User: A glutamate on a surface loop of the bacterial growth inhibitor PemK is held by a nanobody through both its charge and its backbone. What surrounds it in the starting design?

PemK target: MNRGELWTVSGGTDAQKPRPALIIQDDLFAASKSITLLPLTSQLTDAPLLRLTVEPGQLTGLERVSQIMVDKLTTVRRANVGQRMGRVDAKTMVAVEQSLAVFLGLGR

Nanobody binder: EVQLVESGGGLVQAGGSLGLSCSASGLTFSLASVGWYRQAPGKQREFVARIYLDGSTYYADTVKGRFTISRDNAKNTVYLQMNSLKPEDTAVYYCSSPDEYYERYWGQGTLVTVSS

Backbone model:
């Protein structure tokens, strides 16, 4: 489980279906029992600072146009992380990092 | 409401060809990839082919070079052209795609029978 990968994440109940999420913690913390991530949605909105578009494809493992929800930073138990879907490209990771820094008020 | 409807199945002799189509409604077709799957009697459903929004395609090794997937976004339709058919291609063929909540939908299927 590495930074920049897309994985399915469950809510920990049978009623909640797995959702794609982006691993954003540094690989230095890969052994952690807690995984910090950004969930994805395919309910698209026009919010370019908070929603970053990711295309479906073999690289991502996505089957629909999706958006990374930068404002929904979440930490889950490692046990709630399911299957690896793929990864995002380096350009997308730069955009995520820039948007997250703005959202969190980092860098003056 | 999402609906996927397969058509074009039938009986065909080995070595023959058959074209399937999958009509989608209630799905934002321009935002979704569509896949074909098949299930032979007594076997688990298996992946056949997928087409992505950019037109790129991915095929199972068992059909590569014989089957071609394509899409027509104006008609909300995905096609599977099956050439050089073999008896082991006999199955119910399903199309499938997820909705905006990542919930997967399946059509009712169309039967393809390949006789020797």
């Amino acid at each position: 489980m590495n930074r920049g990968e897309l994985w399915t994440v469950s809510g920990g109940t049978d009623a909640q279906k797995p959702r794609p999420a982006l691993i954003i913690q540094d690989d230095l913390f890969a052994a952690s029992k807690s995984i910090t991530l950004l969930p994805l949605t395919s309910q698209l909105t026009d919010a370019p600072l908070l929603r970053l578009t990711v295309e479906p494809g073999q690289l991502t493992g996505l089957e629909r146009v999706s958006q990374i929800m930068v404002d929904k930073l979440t930490t889950v138990r490692r046990a709630n992380v399911g299957q690896r879907m793929g990864r995002v490209d380096a350009k997308t990771m730069v955009a995520v990092e820039q948007s997250l820094a703005v959202f969190l008020g980092l860098g003056r | 409401e999402v609906q996927l409807v397969e058509s074009g199945g039938g009986l065909v002799q080995a070595g023959g060809s058959l074209g399937l189509s999958c009509s989608a409604s209630g799905l934002t077709f321009s935002l979704a990839s569509v896949g074909w799957y098949r299930q032979a009697p007594g076997k688990q459903r298996e992946f056949v082919a997928r087409i992505y929004l950019d037109g790129s395609t991915y095929y199972a090794d068992t059909v590569k070079g014989r089957f071609t997937i394509s899409r027509d976004n104006a008609k909300n339709t995905v096609y599977l052209q099956m050439n050089s058919l073999k008896p082991e291609d006999t199955a119910v063929y399903y199309c499938s795609s997820p909705d905006e909540y990542y919930e997967r939908y399946w059509g009712q299927g169309t039967l393809v029978t390949v006789s020797s």

Reply: That is PemK's Glu63, numbering each chain sequentially rather than by an antibody scheme. The binder's Arg50 and Arg104 form salt bridges with it, while Ser33 hydrogen-bonds to its backbone. The binder's CDR2 loop covers PemK's Pro56 to Gln58, and CDR3 reaches from PemK's Arg64 across Ser42 and Gln43 to Lys17. Every structure and binding outcome here is a prediction from a modelled interface, not a measurement.

Each round makes replacements in the template, the best binder so far, and is judged against it.

User: Is it true that Glu100Ser would leave binding unaffected?

Reply: No, predicted binding drops sharply. Glu100, in CDR3, rests against PemK's Ser42 and Gln43. Serine may be too short to do so, but the variant has no reliable pose to confirm that. The template keeps Glu100.

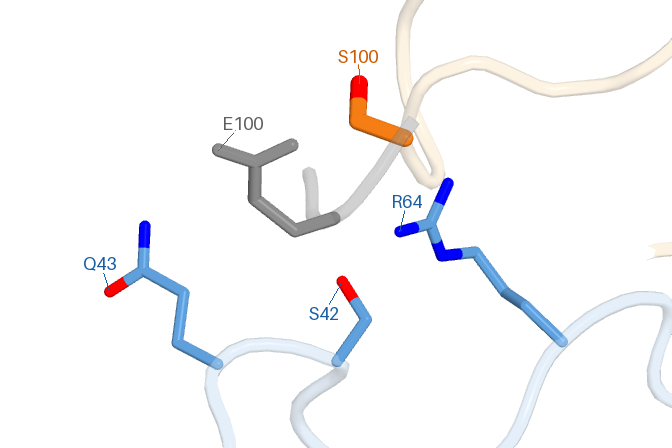
Glu100Ser with PemK's Ser42, Gln43 and Arg64, showing the old side chain in gray, the new in orange and the target in blue. Throughout, dashed lines are the polar contacts of just the one model drawn; some don't hold up in repeat predictions, and the text doesn't count them.

User: Do Pro98Ala and Tyr101Phe make the binder stickier?

Reply: No, it is predicted to be far less sticky. In CDR3, Pro98 lies against PemK's Glu63 and Arg64, and Tyr101 hydrogen-bonds to PemK's Gln43. Alanine offers less surface and rigidity, and phenylalanine lacks the hydroxyl. Either could matter, and the modelled pose is uncertain. Neither is kept.

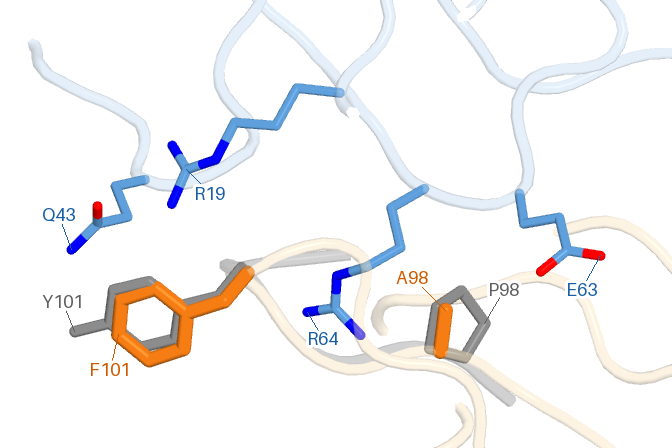
Pro98Ala and Tyr101Phe with PemK's Arg19, Gln43, Glu63 and Arg64.

User: Are Ser33Asn and Pro98Gly expected to increase affinity?

Reply: No, a large decrease is expected. Ser33, in CDR1, fits closely against PemK's Glu63. Asparagine might crowd that spot, while glycine might loosen CDR3. No dependable pose emerges to separate these ideas, and the template stands.

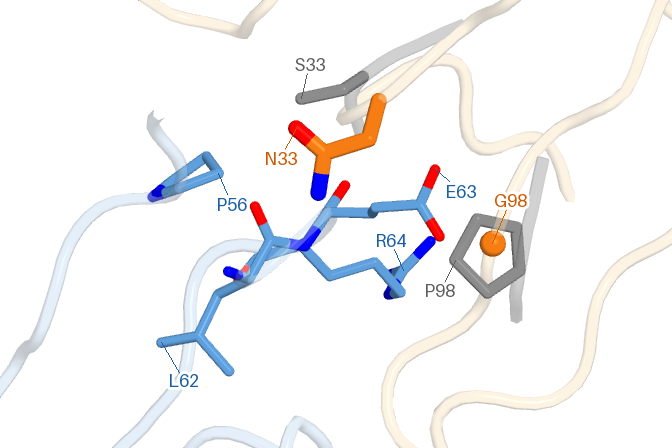
Ser33Asn and Pro98Gly laid onto the earlier pose, with PemK's Pro56, Leu62, Glu63 and Arg64.

User: Do Leu27Phe and Tyr52Gly leave binding unchanged?

Reply: No, computed binding falls steeply, and the binder cannot be placed with confidence. Leu27, in CDR1, has no lasting target contact, whereas Tyr52, in CDR2, covers PemK's Pro56 and Gly57. Removing that ring is the likelier cause, though Phe27 could disturb its own loop. Both are dropped.

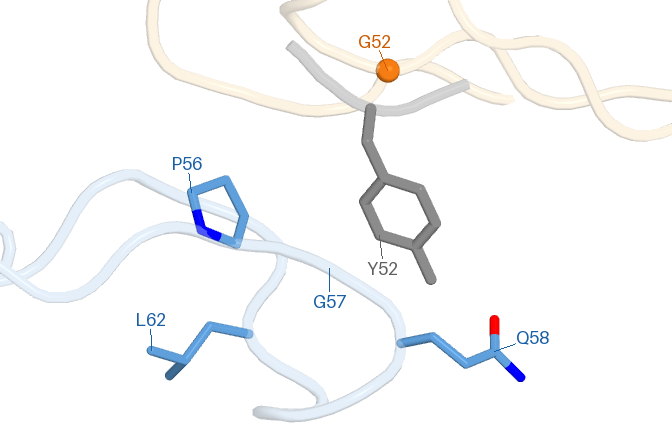
Tyr52Gly with PemK's Pro56, Gly57, Gln58 and Leu62.

User: Does Pro98Leu weaken binding?

Reply: No, it is predicted to strengthen it. Like proline, leucine touches PemK's Glu63 and Arg64 and hydrogen-bonds to Arg64 through its own backbone. The unchanged contacts don't explain the gain, though leucine may fit better against the hydrocarbon stems of those charged side chains. Leu98 enters the template.

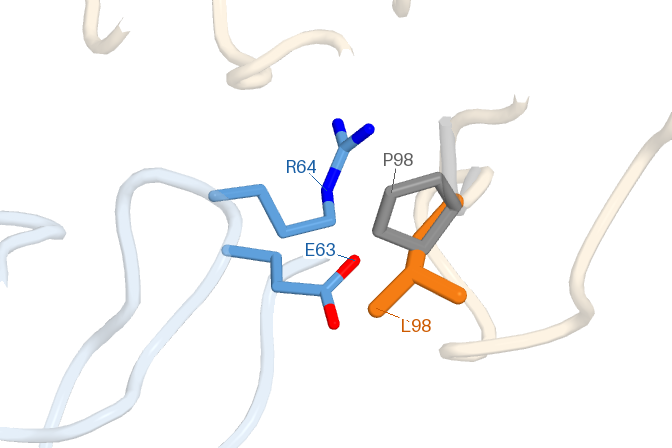
Pro98Leu with PemK's Glu63 and Arg64.

User: Predict the effect of Leu31Thr and Tyr101Phe on complex formation.

Reply: It is predicted to be strongly disfavoured. Leu31, in CDR1, nestles against PemK's Leu44 and Val65 and pairs backbones with Val65. Threonine trades all this for a hydrogen bond to PemK's Arg64. Phe101 still touches PemK's Gln43 and adds a backbone bond to Arg19, so suspicion falls mainly on the lost hydrophobic contact at 31. The template is unchanged.

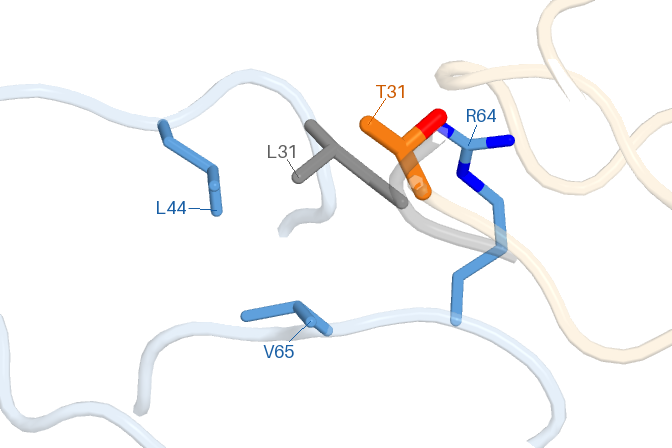
Leu31Thr with PemK's Leu44, Arg64 and Val65.

User: Is it true that Thr28Asp and Leu98Pro would leave binding unaffected?

Reply: No, predicted binding drops a long way. Position 28, in CDR1, only grazes PemK's Arg64 either way, and Pro98 keeps leucine's partners. Elsewhere, Tyr52 gains contact with PemK's Gln58, but Leu31 loses its packing on PemK's Leu44 and Val65, and Arg50 its packing on Glu63. Undoing the earlier gain probably contributes, while aspartate's share is unknown. Leu98 and Thr28 stay.

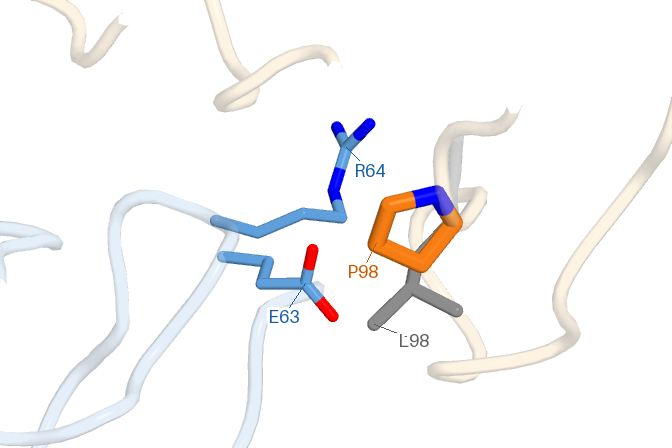
Leu98Pro with PemK's Glu63 and Arg64.

User: Do Ala32Ser and Tyr58Leu make the binder stickier?

Reply: Yes, it is predicted to be stickier. Ser32, in CDR1, leans on PemK's Arg64 as alanine does, and Leu58, in CDR2, takes over tyrosine's contact with PemK's Gln58. A hydroxyl may suit the neighbouring arginine, but the contacts reveal neither the reason nor which replacement helps. Both join the template.

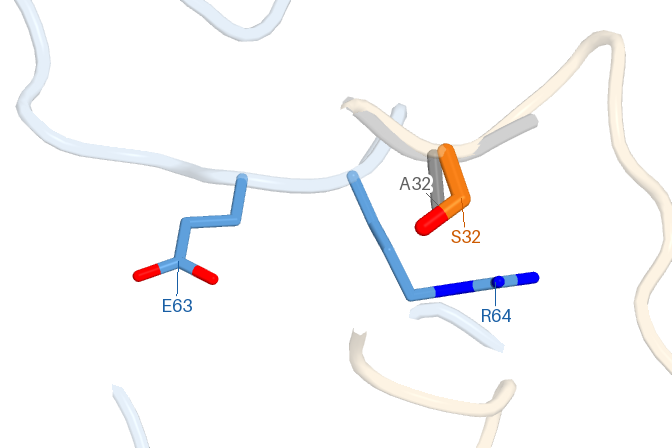
Ala32Ser with PemK's Glu63 and Arg64.

User: On this template, are Thr28Asp and Leu98Pro expected to increase affinity?

Reply: No, a large decrease is expected again. Asp28 makes no stable contact, and Pro98 keeps its backbone bond to PemK's Arg64 but stops packing against it. Leu31 loses PemK's Leu44 and Val65, this time including the backbone pairing. The repeat suggests that this pair unsettles CDR1, and it is set aside.

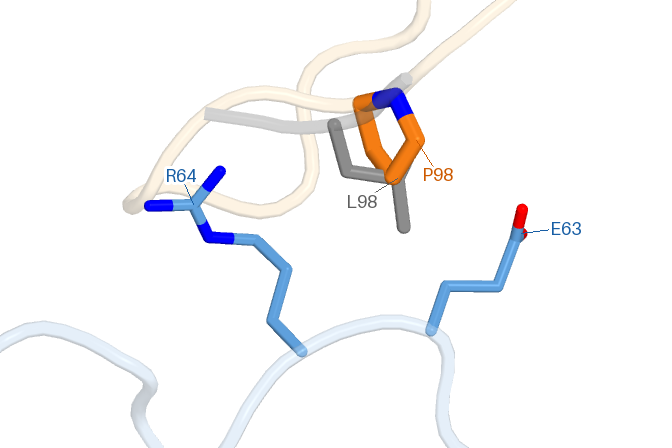
Leu98Pro with PemK's Glu63 and Arg64.

User: Does Asp99His leave binding unchanged?

Reply: No, modelled binding goes far down, with no trustworthy pose. Asp99, in CDR3, bonds to PemK's Arg64 through its backbone, which histidine could also do in principle. Its side chain may therefore shape the loop or supply a useful negative charge near the arginine. Asp99 stays.

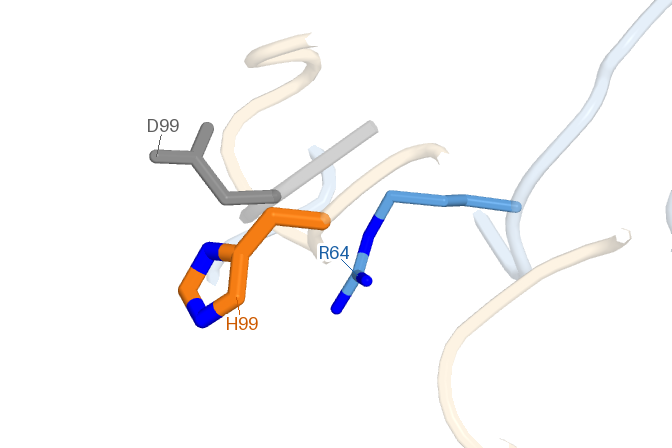
Asp99His laid onto the earlier pose, with PemK's Arg64.

User: Do Ser32Thr and Tyr52Phe weaken binding?

Reply: No, predicted binding looks about the same. Thr32 still touches PemK's Arg64, and Phe52 still covers PemK's Pro56 and Gly57, although positions 52 and 58 both lose contact with PemK's Gln58. The ring at 52 seems to matter more than its hydroxyl. With no gain, the template remains.

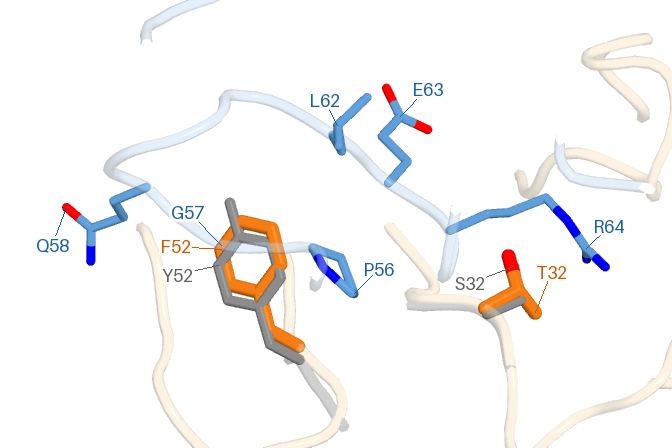
Tyr52Phe and Ser32Thr with PemK's Pro56, Gly57, Gln58, Leu62, Glu63 and Arg64.

User: Predict the effect of Ser33Asn and Arg104Asn on complex formation.

Reply: It is predicted to be heavily disfavoured, and no convincing pose appears. Both positions hold PemK's Glu63: Ser33 at its backbone, and Arg104, in CDR3, by a salt bridge that neutral asparagine cannot form. Their separate costs are unknown, and neither replacement is adopted.

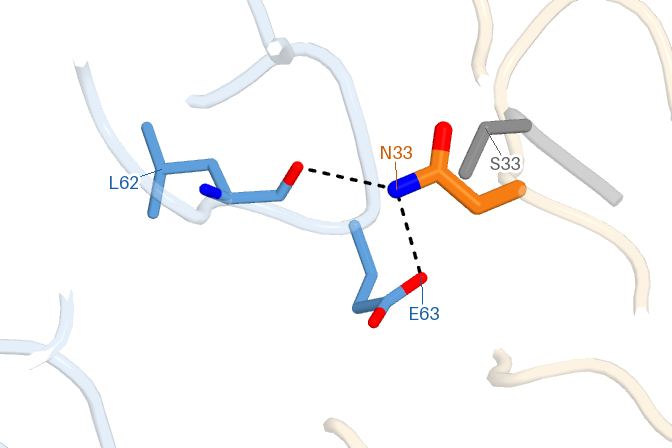
Ser33Asn with PemK's Leu62 and Glu63.

User: Is it true that Tyr101Asp and Tyr102Asn would leave binding unaffected?

Reply: No, predicted binding falls greatly. Tyr102, in CDR3, sits against PemK's Pro20, Leu40, Thr41 and Ser42, hydrogen-bonding to Ser66 and the backbone of Thr41 and Ser42. Asparagine manages only hydrogen bonds to PemK's Lys17 and Ser42. Asp101 swaps packing on PemK's Gln43 for a hydrogen bond, and Leu58 loses PemK's Gln58. Losing the ring at 102 looks costliest. Both tyrosines stay.

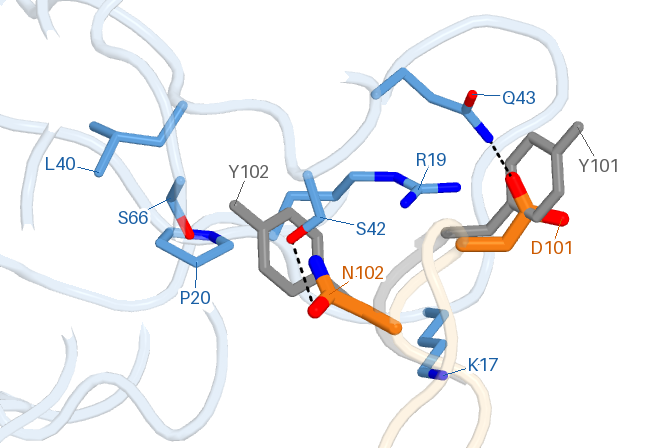
Tyr102Asn and Tyr101Asp with PemK's Lys17, Arg19, Pro20, Leu40, Ser42, Gln43 and Ser66.

User: Does Leu98Phe make the binder stickier?

Reply: No, it is predicted to be much less sticky, with its placement in doubt. Leucine fits against PemK's Glu63 and Arg64, where a broad, rigid ring may not. Since leucine also beats proline, shape seems more important than sheer hydrophobic bulk. Leu98 is retained.

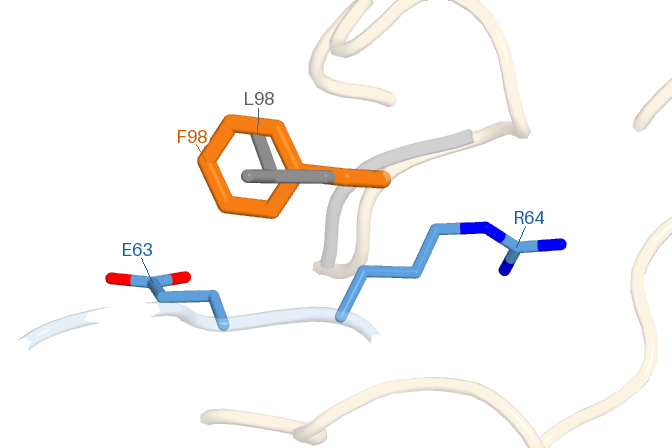
Leu98Phe with PemK's Glu63 and Arg64.

User: Is Tyr102Lys expected to increase affinity?

Reply: No, a large decrease is expected, and the pose becomes unreliable. This lone replacement shows that position 102 matters in itself. Like asparagine, lysine presumably cannot reproduce a flat ring with a hydrogen-bonding tip, and its charge may be unwelcome near PemK's Lys17 and Arg19. Tyr102 remains.

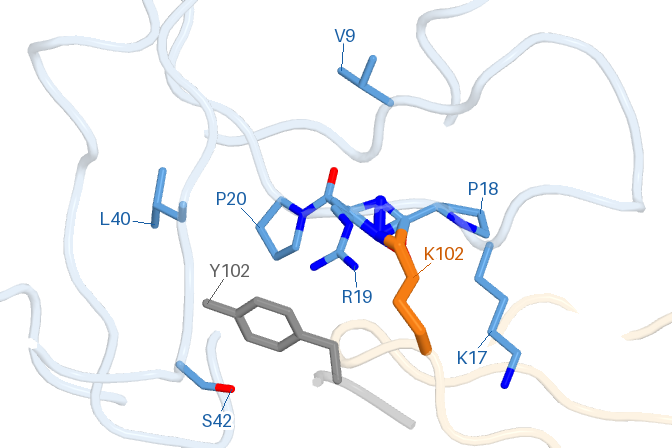
Tyr102Lys with PemK's Val9, Lys17, Pro18, Arg19, Pro20, Leu40 and Ser42.

User: Does Tyr101Asp alone leave binding unchanged?

Reply: Yes, essentially unchanged in the prediction. Aspartate preserves the backbone bond to PemK's Arg19 and hydrogen-bonds to Gln43 instead of packing on it. This position evidently needs no ring, which points to Tyr102Asn as the main problem in the earlier pair. The template keeps Tyr101.

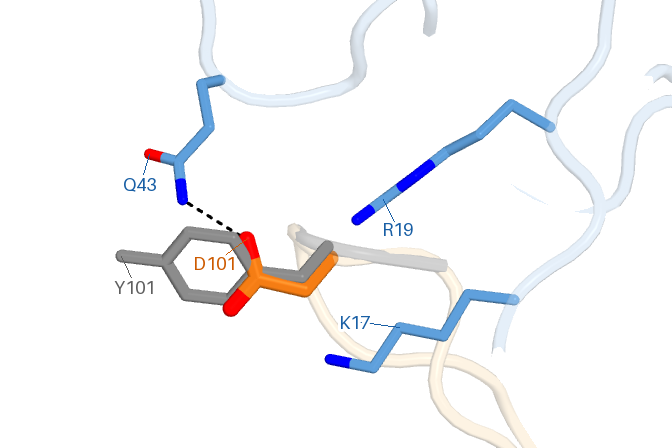
Tyr101Asp with PemK's Lys17, Arg19 and Gln43.

User: Does Asp99Gln weaken binding?

Reply: Yes, markedly, according to the prediction. The pose shifts, Gln99 finds no lasting partner, and Ser32 and Leu98 also let go of PemK's Arg64. Both glutamine and histidine are larger than aspartate and lack its negative charge, so either property could explain their cost. Asp99 is kept.

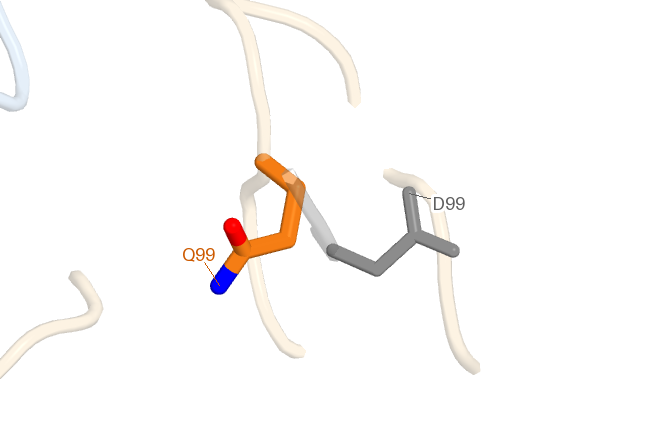
Asp99Gln, with the old binder laid onto the new pose and no target residue close enough to draw.

User: Predict the effect of Leu53His and Glu103Gln on complex formation.

Reply: It is predicted to be favoured. In CDR2, His53 keeps leucine's contact with PemK's Pro56, reaches Val65 and hydrogen-bonds to Glu55. In CDR3, Gln103 gives up the salt bridge to PemK's Lys17 and only brushes it. Ser32 switches from packing to hydrogen-bonding with PemK's Arg64, while Leu58 loses PemK's Gln58. Histidine's polar ring plausibly drives the gain, but it is not tested alone. Both enter the template.

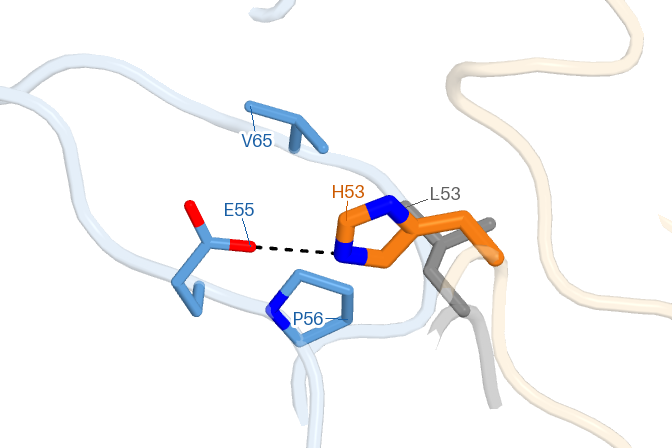
Leu53His with PemK's Glu55, Pro56 and Val65.

User: Which design is best overall?

Reply: The current template, carrying Ala32Ser, Leu53His, Tyr58Leu, Pro98Leu and Glu103Gln. It is predicted to bind far better than the start, with a confidently modelled interface.

Final binder: EVQLVESGGGLVQAGGSLGLSCSASGLTFSLSSVGWYRQAPGKQREFVARIYHDGSTLYADTVKGRFTISRDNAKNTVYLQMNSLKPEDTAVYYCSSLDEYYQRYWGQGTLVTVSS

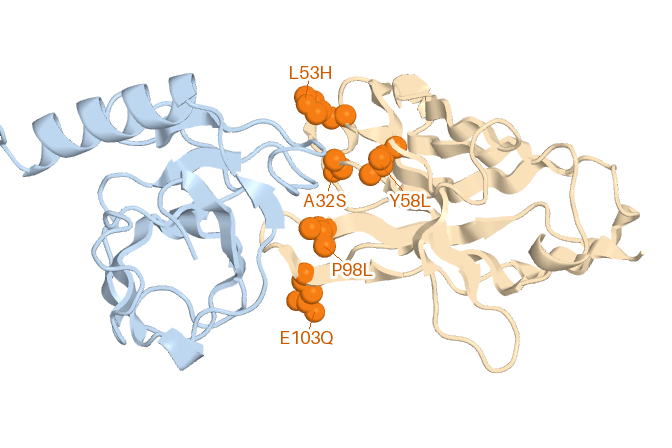
The final complex, with PemK pale blue, the binder pale orange and side chains that differ from the start as orange spheres.

User: What does this target want from a binder?

Reply: The predictions favour a close fit around PemK's Glu63, Arg64 and Val65. On the binder, single replacements give the firmest support for leucine at 98, aspartate at 99, glutamate at 100 and tyrosine at 102, whose ring and hydroxyl suit the patch around PemK's Pro20, Thr41 and Ser66.

Contacts and paired replacements also favour hydrophobic Leu31, small Ser33, an aromatic ring at 52, and arginines at 50 and 104 to meet PemK's glutamate. Ser32, His53, Leu58 and Gln103 arrive in improving pairs, so their individual value is uncertain. Position 101 tolerates aspartate, and the best design manages without the salt bridge to PemK's Lys17.

The predictions argue against proline or phenylalanine at 98, larger neutral residues at 99, serine at 100, losing the ring at 102, and changes that pull Leu31 away from PemK's Leu44 and Val65.